# Reshaping a minibinder against a Streptomyces STAS domain protein

A tyrosine sits amid a largely helical patch on the target, a STAS domain-containing protein from Streptomyces, with leucine, methionine and arginine side chains nearby. An 87-residue minibinder faces this patch with its beta strands. Nothing here is measured: the structures are computed, and every binding outcome is inferred from them.

Target sequence: MEATHARTAQEAVVTLDPHRSTQNAPVWIAEAGGRHAVLAFSGTLDSDALQVLEELLMDPRLREPTDWTLEMSGLENIDLASAYALMRAVTRAPKPVSLTVRGARPAVHRVLRQAGLDTVVTYAE

Starting binder: MDEYEKKLKEEALEIGKKLAEEKIGEEVEEEEIEVDSITRNGYLIVFITIRKRRGDKNLYIYILFIIKKKKKKNKIKRFLLQIVLRR

The predicted pose of the binder on its target:
């Protein structure tokens, strides 16, 4: 008869990351399947949102799609550091990305152009 | 990357480093610098990230050069510098 060590009911593993999974994130993946990914934006992308953006841009769901849409109709403002992160992610993608920007207001368009997105856009008409 | 583009990248890095040092009033060490580049559509694009520790946070300096390559001379078409204090 072999003595059984205390094996207890499995303890609850609490994953406390409410900031990671909260609604109202300034950017999220709205769609990612096959060849197409949609990144949706809302509110203001400033330095406080930069880490969220950088983590999203490393999401494995973005590795395969070669057609990215940036849905920016809900985006009021973006700072240069966030535009830099977008530019770097698109530039470093393993395959050339066809980038489409939808709904960006004039102020947002100006920042994206300053960050050079116009040099890497592939229009998919 | 050809030898000419490597030279342009090195020049951009030196310019970016000096600008960052002027802006923050401190020297930047090689270990604090990350540089990448890519060529697309006749542009050389150089990304420079400088990280300086500030207690429990870091000062990040993001520098972007967008260089239009031309036969006789190259022109910096766009230059960005942004400084962010972040974790």
């Amino acid at each position: 008869m072999e003595a059984t060590h205390a094996r207890t009911a499995q303890e609850a593993v609490v994953t406390l990351d409410p900031h990671r999974s909260t609604q109202n994130a300034p950017v999220w993946i709205a769609e990612a399947g096959g060849r197409h990914a949609v990144l949706a934006f809302s509110g203001t992308l400033d330095s406080d949102a930069l880490q969220v953006l950088e983590e999203l841009l490393m999401d494995p769901r973005l590795r395969e799609p070669t057609d990215w849409t940036l849905e920016m109709s809900g985006l009021e403002n973006i700072d240069l550091a966030s535009a830099y992160a977008l530019m770097r992610a698109v530039t470093r993608a393993p395959k050339p990305v066809s980038l489409t920007v939808r709904g960006a207001r004039p102020a947002v368009h100006r920042v994206l152009r300053q960050a050079g997105l116009d040099t890497v856009v592939t229009y998919a008409e | 990357m050809d030898e000419y583009e490597k030279k342009l990248k090195e020049e951009a890095l030196e310019i970016g480093k000096k600008l960052a040092e002027e802006k923050i009033g401190e020297e930047v060490e090689e270990e604090e610098i990350e540089v990448d580049s890519i060529t697309r559509n006749g542009y050389l694009i150089v990304f420079i990230t400088i990280r300086k520790r500030r207690g429990d946070k870091n000062l990040y300096i993001y520098i972007l050069f967008i260089i239009k390559k031309k036969k006789k001379k190259n022109k910096i078409k766009r230059f960005l510098l942004q400084i962010v204090l972040r974790r």

Every replacement is in the binder. Each variant is built on and compared with the baseline, the best design so far, and is carried forward only if it is predicted to bind better.

## Asp36 to Glu, Leu64 to Met and Val84 to Glu

What happens when these three strand residues change together? Predicted binding stays about the same. Glu36 preserves the salt bridge to target Arg92, and Met64 adds target Met87 to its neighbors. Glu84 lies against target Ser47 and Ala81, but also near the like charge of target Asp79. The binder shifts, and its Glu34 loses a salt bridge to target Arg88, so gains and losses may cancel.

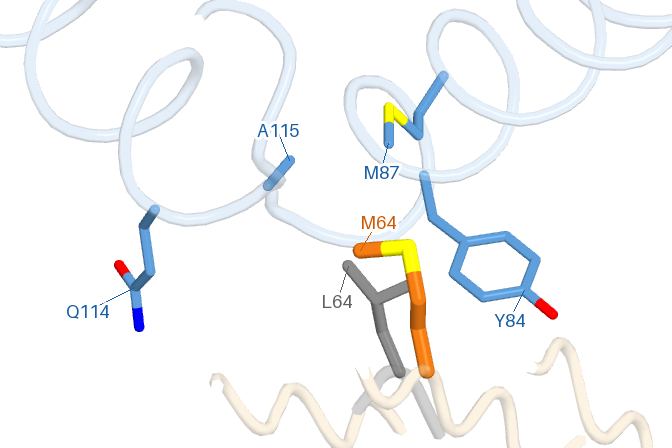
Leu64 to Met beside target Tyr84, Met87, Gln114 and Ala115, with the old side chain gray, the new one orange and target residues blue. In every panel, a dashed line is a polar contact in that particular model; the description keeps to bonds found in a majority of the models.

## Asn41 to Asp, Tyr43 to Glu and Arg86 to Gln

How does a more negative binder fare? It is predicted to bind worse, and cannot be placed reliably on the target. In the baseline, Asn41 and Tyr43 both engage target Thr119, while Arg86 touches target Leu50 and pairs with target Glu54. Glutamine cannot form that salt bridge, but no single replacement can be blamed.

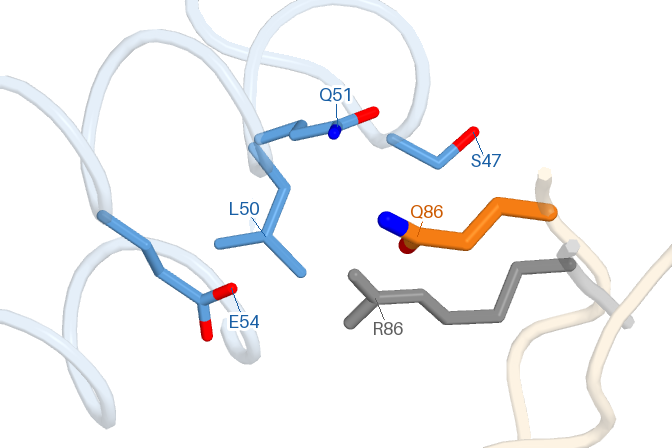
Arg86 to Gln near target Ser47, Leu50, Gln51 and Glu54.

## Gln82 to Tyr

What does a ring at this fourth-strand position do? The calculation finds little difference. Gln82 rests against target Leu80 and Ala81 and hydrogen-bonds to their backbone, whereas tyrosine touches only Ala81 as the binder moves. Those hydrogen bonds therefore appear dispensable, and the baseline stands.

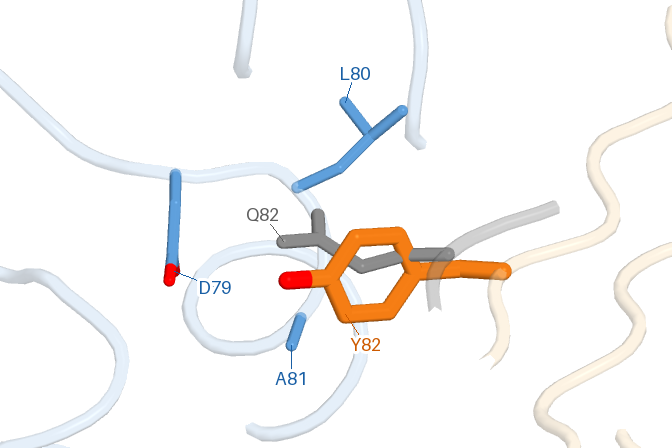
Gln82 to Tyr beside target Asp79, Leu80 and Ala81.

## Asp36 to His, Phe47 to Tyr and Arg86 to Glu

How does this trio compare with the baseline? The predicted effect is negative, and no dependable arrangement of the complex emerges. Histidine removes the acid that pairs with target Arg92, tyrosine adds a hydroxyl to a ring lying near target Met87, and glutamate reverses the charge facing target Glu54. Any of these could contribute.

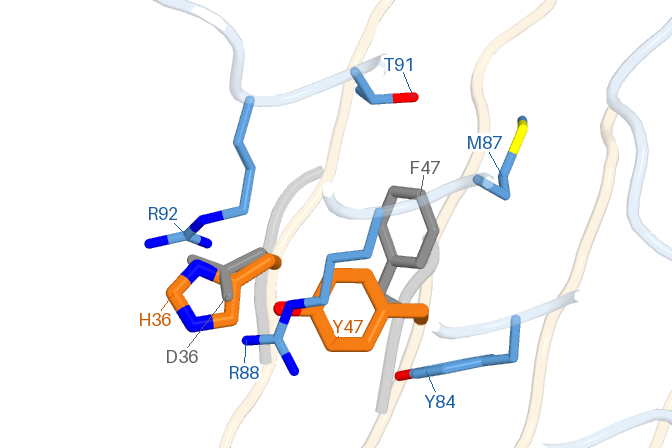
Phe47 to Tyr and Asp36 to His, laid onto the earlier design's pose, near target Tyr84, Met87, Arg88, Thr91 and Arg92.

## Leu80 to Phe

What follows from a larger hydrophobic residue on the fourth strand? This replacement is predicted to strengthen binding, and the variant becomes the baseline. The leucine touches target Gln114 and Ala115. Phenylalanine keeps Ala115 and reaches target Leu80 and Tyr84, although the binder's Leu64 gives up its own contact with Ala115. The broad ring probably covers this mostly nonpolar surface more fully.

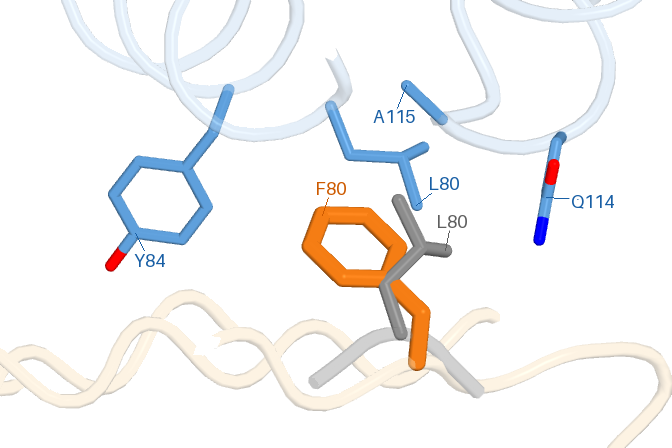
Leu80 to Phe among target Leu80, Tyr84, Gln114 and Ala115.

## Ile48 to Val

Does one carbon matter on the second strand? The variant is predicted to bind worse. Both residues hydrogen-bond to target Tyr84 through their own backbone, so the local contacts do not explain the result. Farther away, the binder's Gln82 loses its bond to the backbone of target Leu80.

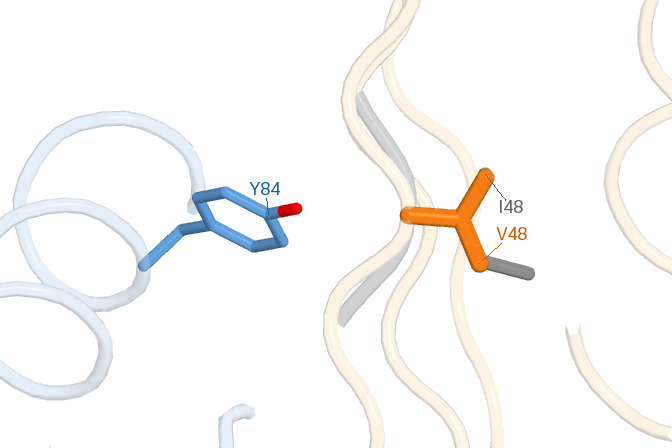
Ile48 to Val beside target Tyr84.

## Asn41 to Thr

What comes of exchanging one polar loop residue for another? The exchange is computed to be unfavorable. Asn41 hydrogen-bonds to the backbone of target Thr119, while threonine makes no lasting contact, perhaps because its polar group has less reach. The binder's neighboring Arg40 also loses its bond to the backbone of target Val97.

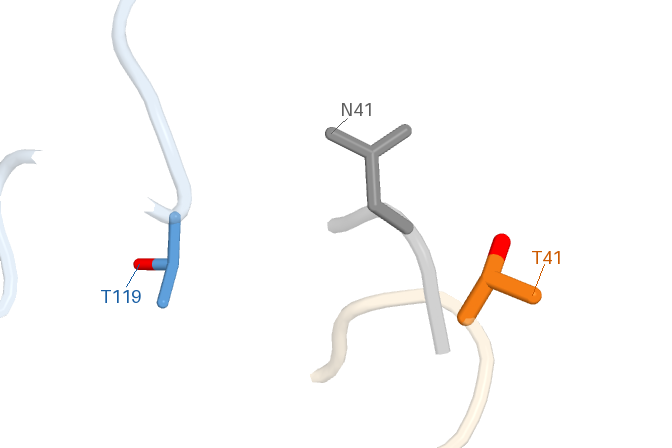
Asn41 to Thr near target Thr119.

## Phe80 to Gln

How does a flexible amide compare with the ring? It is disfavored by the calculation. Glutamine touches only target Gln114, leaving target Leu80, Tyr84 and Ala115. The binder moves, and its Ile48 and Thr49 lose their hydrogen bonds to target Tyr84. A polar side chain seems poorly matched to this hydrophobic patch.

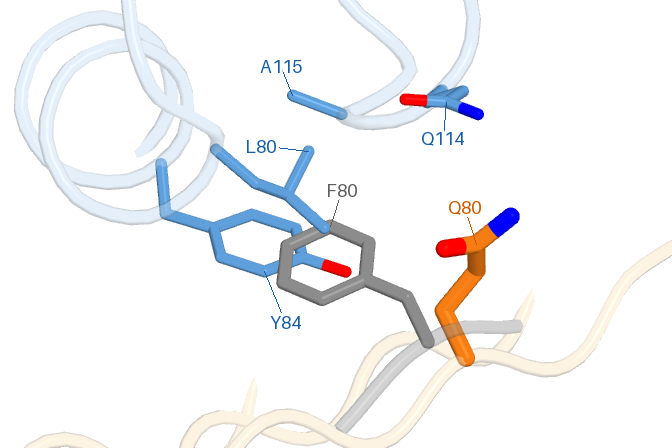
Phe80 to Gln among target Leu80, Tyr84, Gln114 and Ala115.

## Ser37 to Ala

What does removing a hydroxyl from the first strand do? The predicted effect is positive, and Ala37 joins Phe80 in the baseline. Serine only grazes target Thr91, and alanine has no persistent target contact. The binder's Ile66 newly meets target Thr119, so the benefit may be indirect; the contacts at position 37 do not account for it.

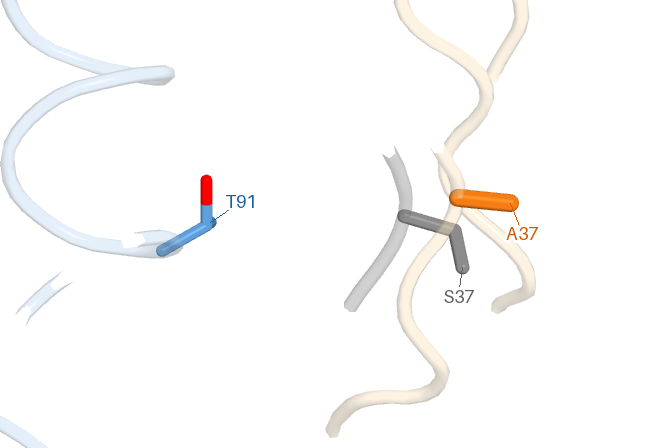
Ser37 to Ala near target Thr91.

## Phe47 to Tyr

What happens when this ring alone gains a hydroxyl? The variant is predicted to bind far worse. Phe47, on the second strand, lies among target Tyr84, Met87, Arg88 and Thr91. Tyrosine gains a hydrogen bond to the backbone of target Ala115, but the binder shifts, and both this ring and its Ile45 lose target Met87. Accommodating the hydroxyl may cost more in packing than the bond returns.

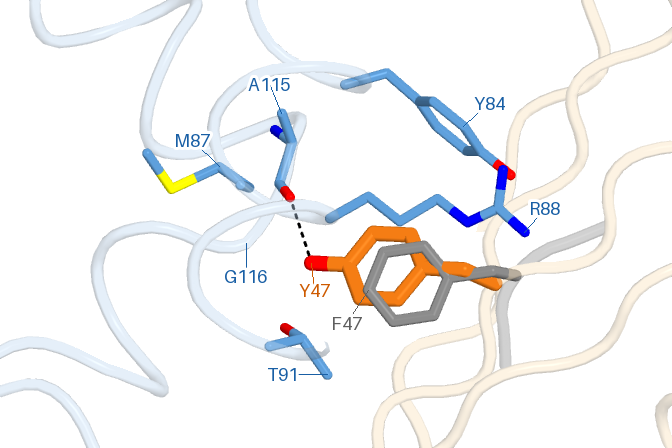
Phe47 to Tyr among target Tyr84, Met87, Arg88, Thr91, Ala115 and Gly116.

## Phe80 to Val

How does a compact hydrophobic residue perform here? It is predicted to weaken binding greatly. The binder changes position, and valine retains target Leu80 while losing target Tyr84 and Ala115. Together with the leucine and glutamine results, this suggests that the position needs reach as well as nonpolar character.

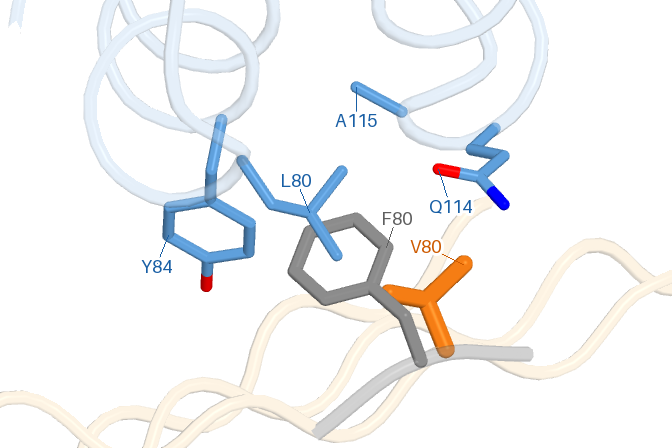
Phe80 to Val among target Leu80, Tyr84, Gln114 and Ala115.

## Phe47 to Thr

What does a small, branched residue do in place of this ring? On its own, it is computed to be unfavorable. Threonine keeps target Arg88 and Thr91 but leaves target Tyr84 and Met87. The binder resettles without the bonds from its Ile48 and Thr49 to target Tyr84, or the salt bridge from its Glu34 to target Arg88. These wider losses may matter as much as the missing ring.

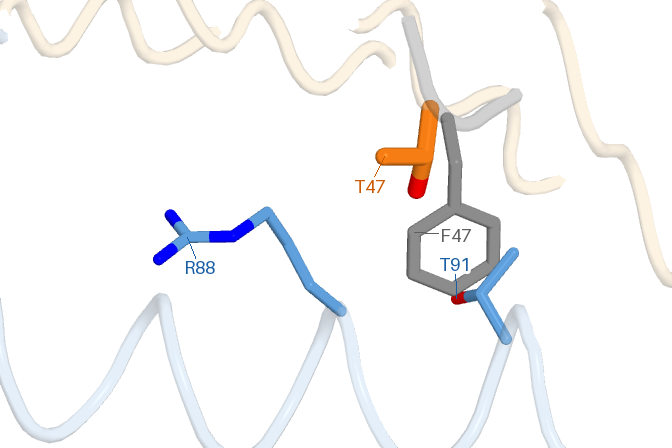
Phe47 to Thr near target Arg88 and Thr91, with the old binder laid onto the new pose.

## Tyr62 to Trp

What is the effect of a bigger aromatic on the third strand? The predicted effect is strongly negative. Tyr62 fits against target Leu50, Ala81 and Tyr84, whereas tryptophan meets only target Arg88. The displaced binder also loses the contacts of its Phe47 with target Tyr84 and Met87. The double ring is probably too bulky for the tyrosine's place.

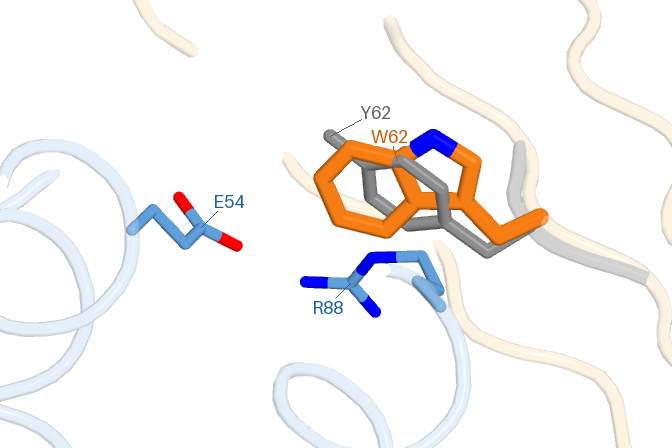
Tyr62 to Trp near target Glu54 and Arg88, with the old binder laid onto the new pose.

## Phe47 to Thr, Leu64 to Ala and Phe79 to Leu

How do three smaller side chains fare together? The calculation disfavors them. Thr47 hydrogen-bonds to target Thr91, Ala64 touches target Tyr84 instead of Ala115, and position 79 has no stable target contact before or after. As with Thr47 alone, the binder shifts and loses hydrogen bonds to target Tyr84 and the salt bridge to target Arg88, which may explain the similar result.

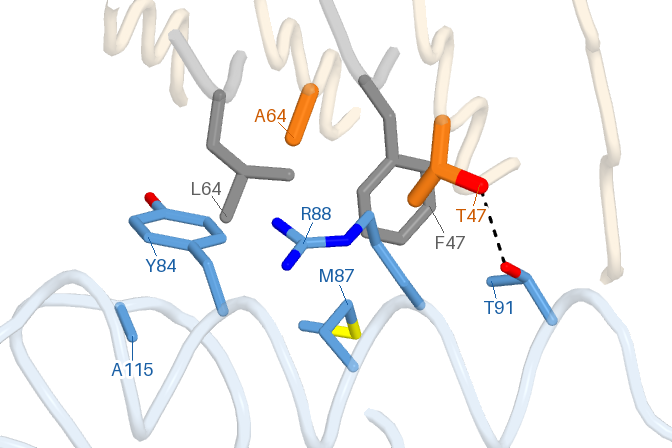
Phe47 to Thr and Leu64 to Ala near target Tyr84, Met87, Arg88, Thr91 and Ala115.

## Asn41 to Phe, Tyr43 to Gln and Arg78 to Gln

What results from changing these three residues at once? The variant is predicted to bind much worse. Phe41 trades a hydrogen bond to target Thr119 for contact with target Val120, and Gln43 only brushes Thr119. Gln78 loses arginine's salt bridge to target Asp118 and its bond to the backbone of target Arg113. This edge of the interface seems to lose its polar anchors, though the replacements' separate effects are unknown.

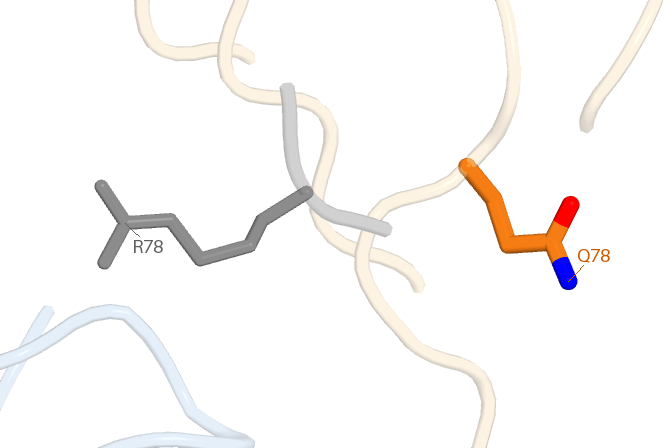
Arg78 to Gln, with the old binder laid onto the new pose and no target residue close enough to be drawn.

## Phe47 to Thr, Gln82 to Leu and Ile83 to Val

What does Thr47 do alongside two fourth-strand replacements? The combination is favored by the calculation, and all three enter the baseline. In a shifted arrangement, Thr47 touches target Tyr84 and hydrogen-bonds to target Thr91. Leu82 gives up glutamine's backbone bonds but offers a nonpolar side chain to target Leu80 and Ala81. Position 83 stays out of steady contact.

Unlike the earlier Thr47 variants, this one keeps the hydrogen bonds to target Tyr84 and the salt bridge to target Arg88. Leu82, Val83 or both may help the binder settle around the smaller residue, but neither is tested alone.

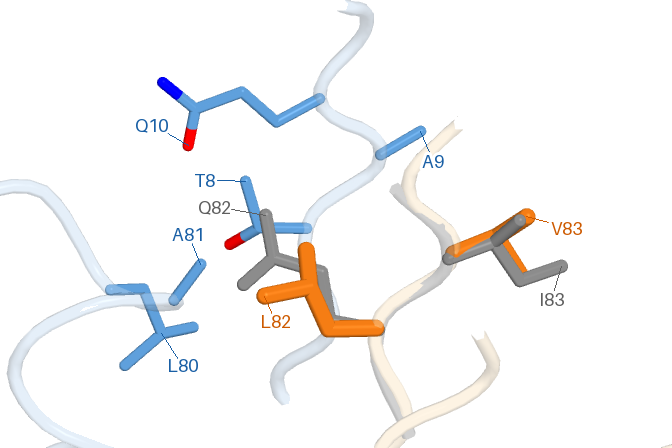
Gln82 to Leu and Ile83 to Val near target Thr8, Ala9, Gln10, Leu80 and Ala81, with the old binder laid onto the new pose.

## Arg40 to Glu

Does reversing this first-strand charge matter? The predicted effect is roughly neutral, so Arg40 stays. Glutamate loses the hydrogen bond to the backbone of target Val97 but still rests against target Val120. Neither side chain forms a salt bridge, which may be why the charge matters little.

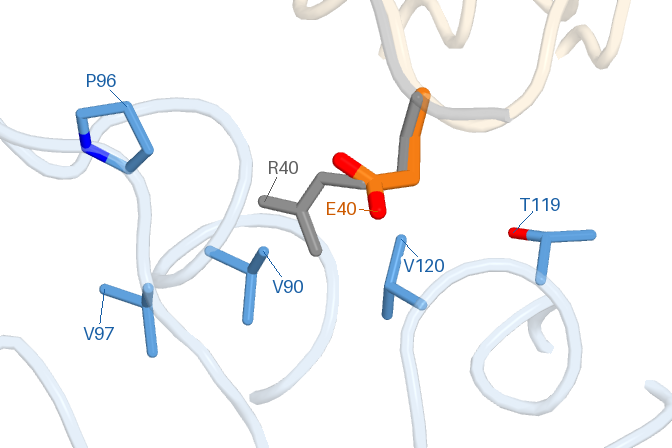
Arg40 to Glu near target Val90, Pro96, Val97, Thr119 and Val120.

## Lys23 to Met, Leu64 to Met and Arg78 to Met

How do three methionines compare with the baseline? They are predicted to weaken binding. Position 23, in the first helix, has no steady target contact either way, and Met64 adds target Ala115 to Met87. Met78 lies along target Gln114, Ala115 and Gly116 but forfeits the bonds to target Arg113 and Asp118. The added packing may not repay those polar losses, although the replacements cannot be separated.

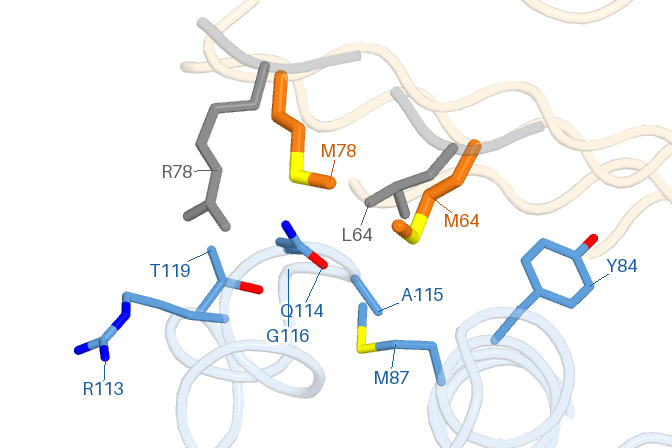
Arg78 to Met and Leu64 to Met near target Tyr84, Met87, Arg113, Gln114, Ala115, Gly116 and Thr119.

## The resulting design

The best design carries Ser37 to Ala, Phe47 to Thr, Leu80 to Phe, Gln82 to Leu and Ile83 to Val. It is predicted to bind far better than the starting binder, and its interface is modelled with confidence.

Final binder: MDEYEKKLKEEALEIGKKLAEEKIGEEVEEEEIEVDAITRNGYLIVTITIRKRRGDKNLYIYILFIIKKKKKKNKIKRFFLLVVLRR

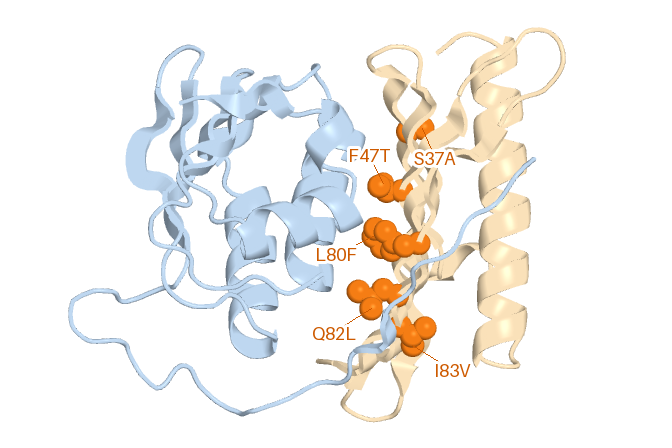
The whole final complex, with the target pale blue, the binder pale orange and side chains that differ from the start shown as orange spheres.

## What this target wants from a binder

The predictions favor an interface built around target Tyr84, which meets the binder's Thr47, Tyr62 and Phe80 and hydrogen-bonds with its Thr49 and the backbone of its Ile48 and Ile63. Binder position 80 does best with a large nonpolar ring, and position 62 with tyrosine over tryptophan. The binder's Ile45 and Leu64 cover target Met87, while its Leu82 covers target Leu80 and Ala81. At binder position 47, phenylalanine is preferred among single replacements, and threonine is favored only alongside Leu82 and Val83.

Around this core, the favored design pairs binder Glu34 with target Arg88, Arg78 with target Asp118, and Arg86 with target Glu54. Variants replacing either binder arginine are all disfavored, though each also carries other replacements. The calculations prefer Ala37, Asn41 and Ile48 in the binder and tolerate either charge at its position 40. They argue against a small or polar residue at binder position 80, tyrosine at 47, extra bulk at 62, and new contacts gained at the expense of the network around target Tyr84.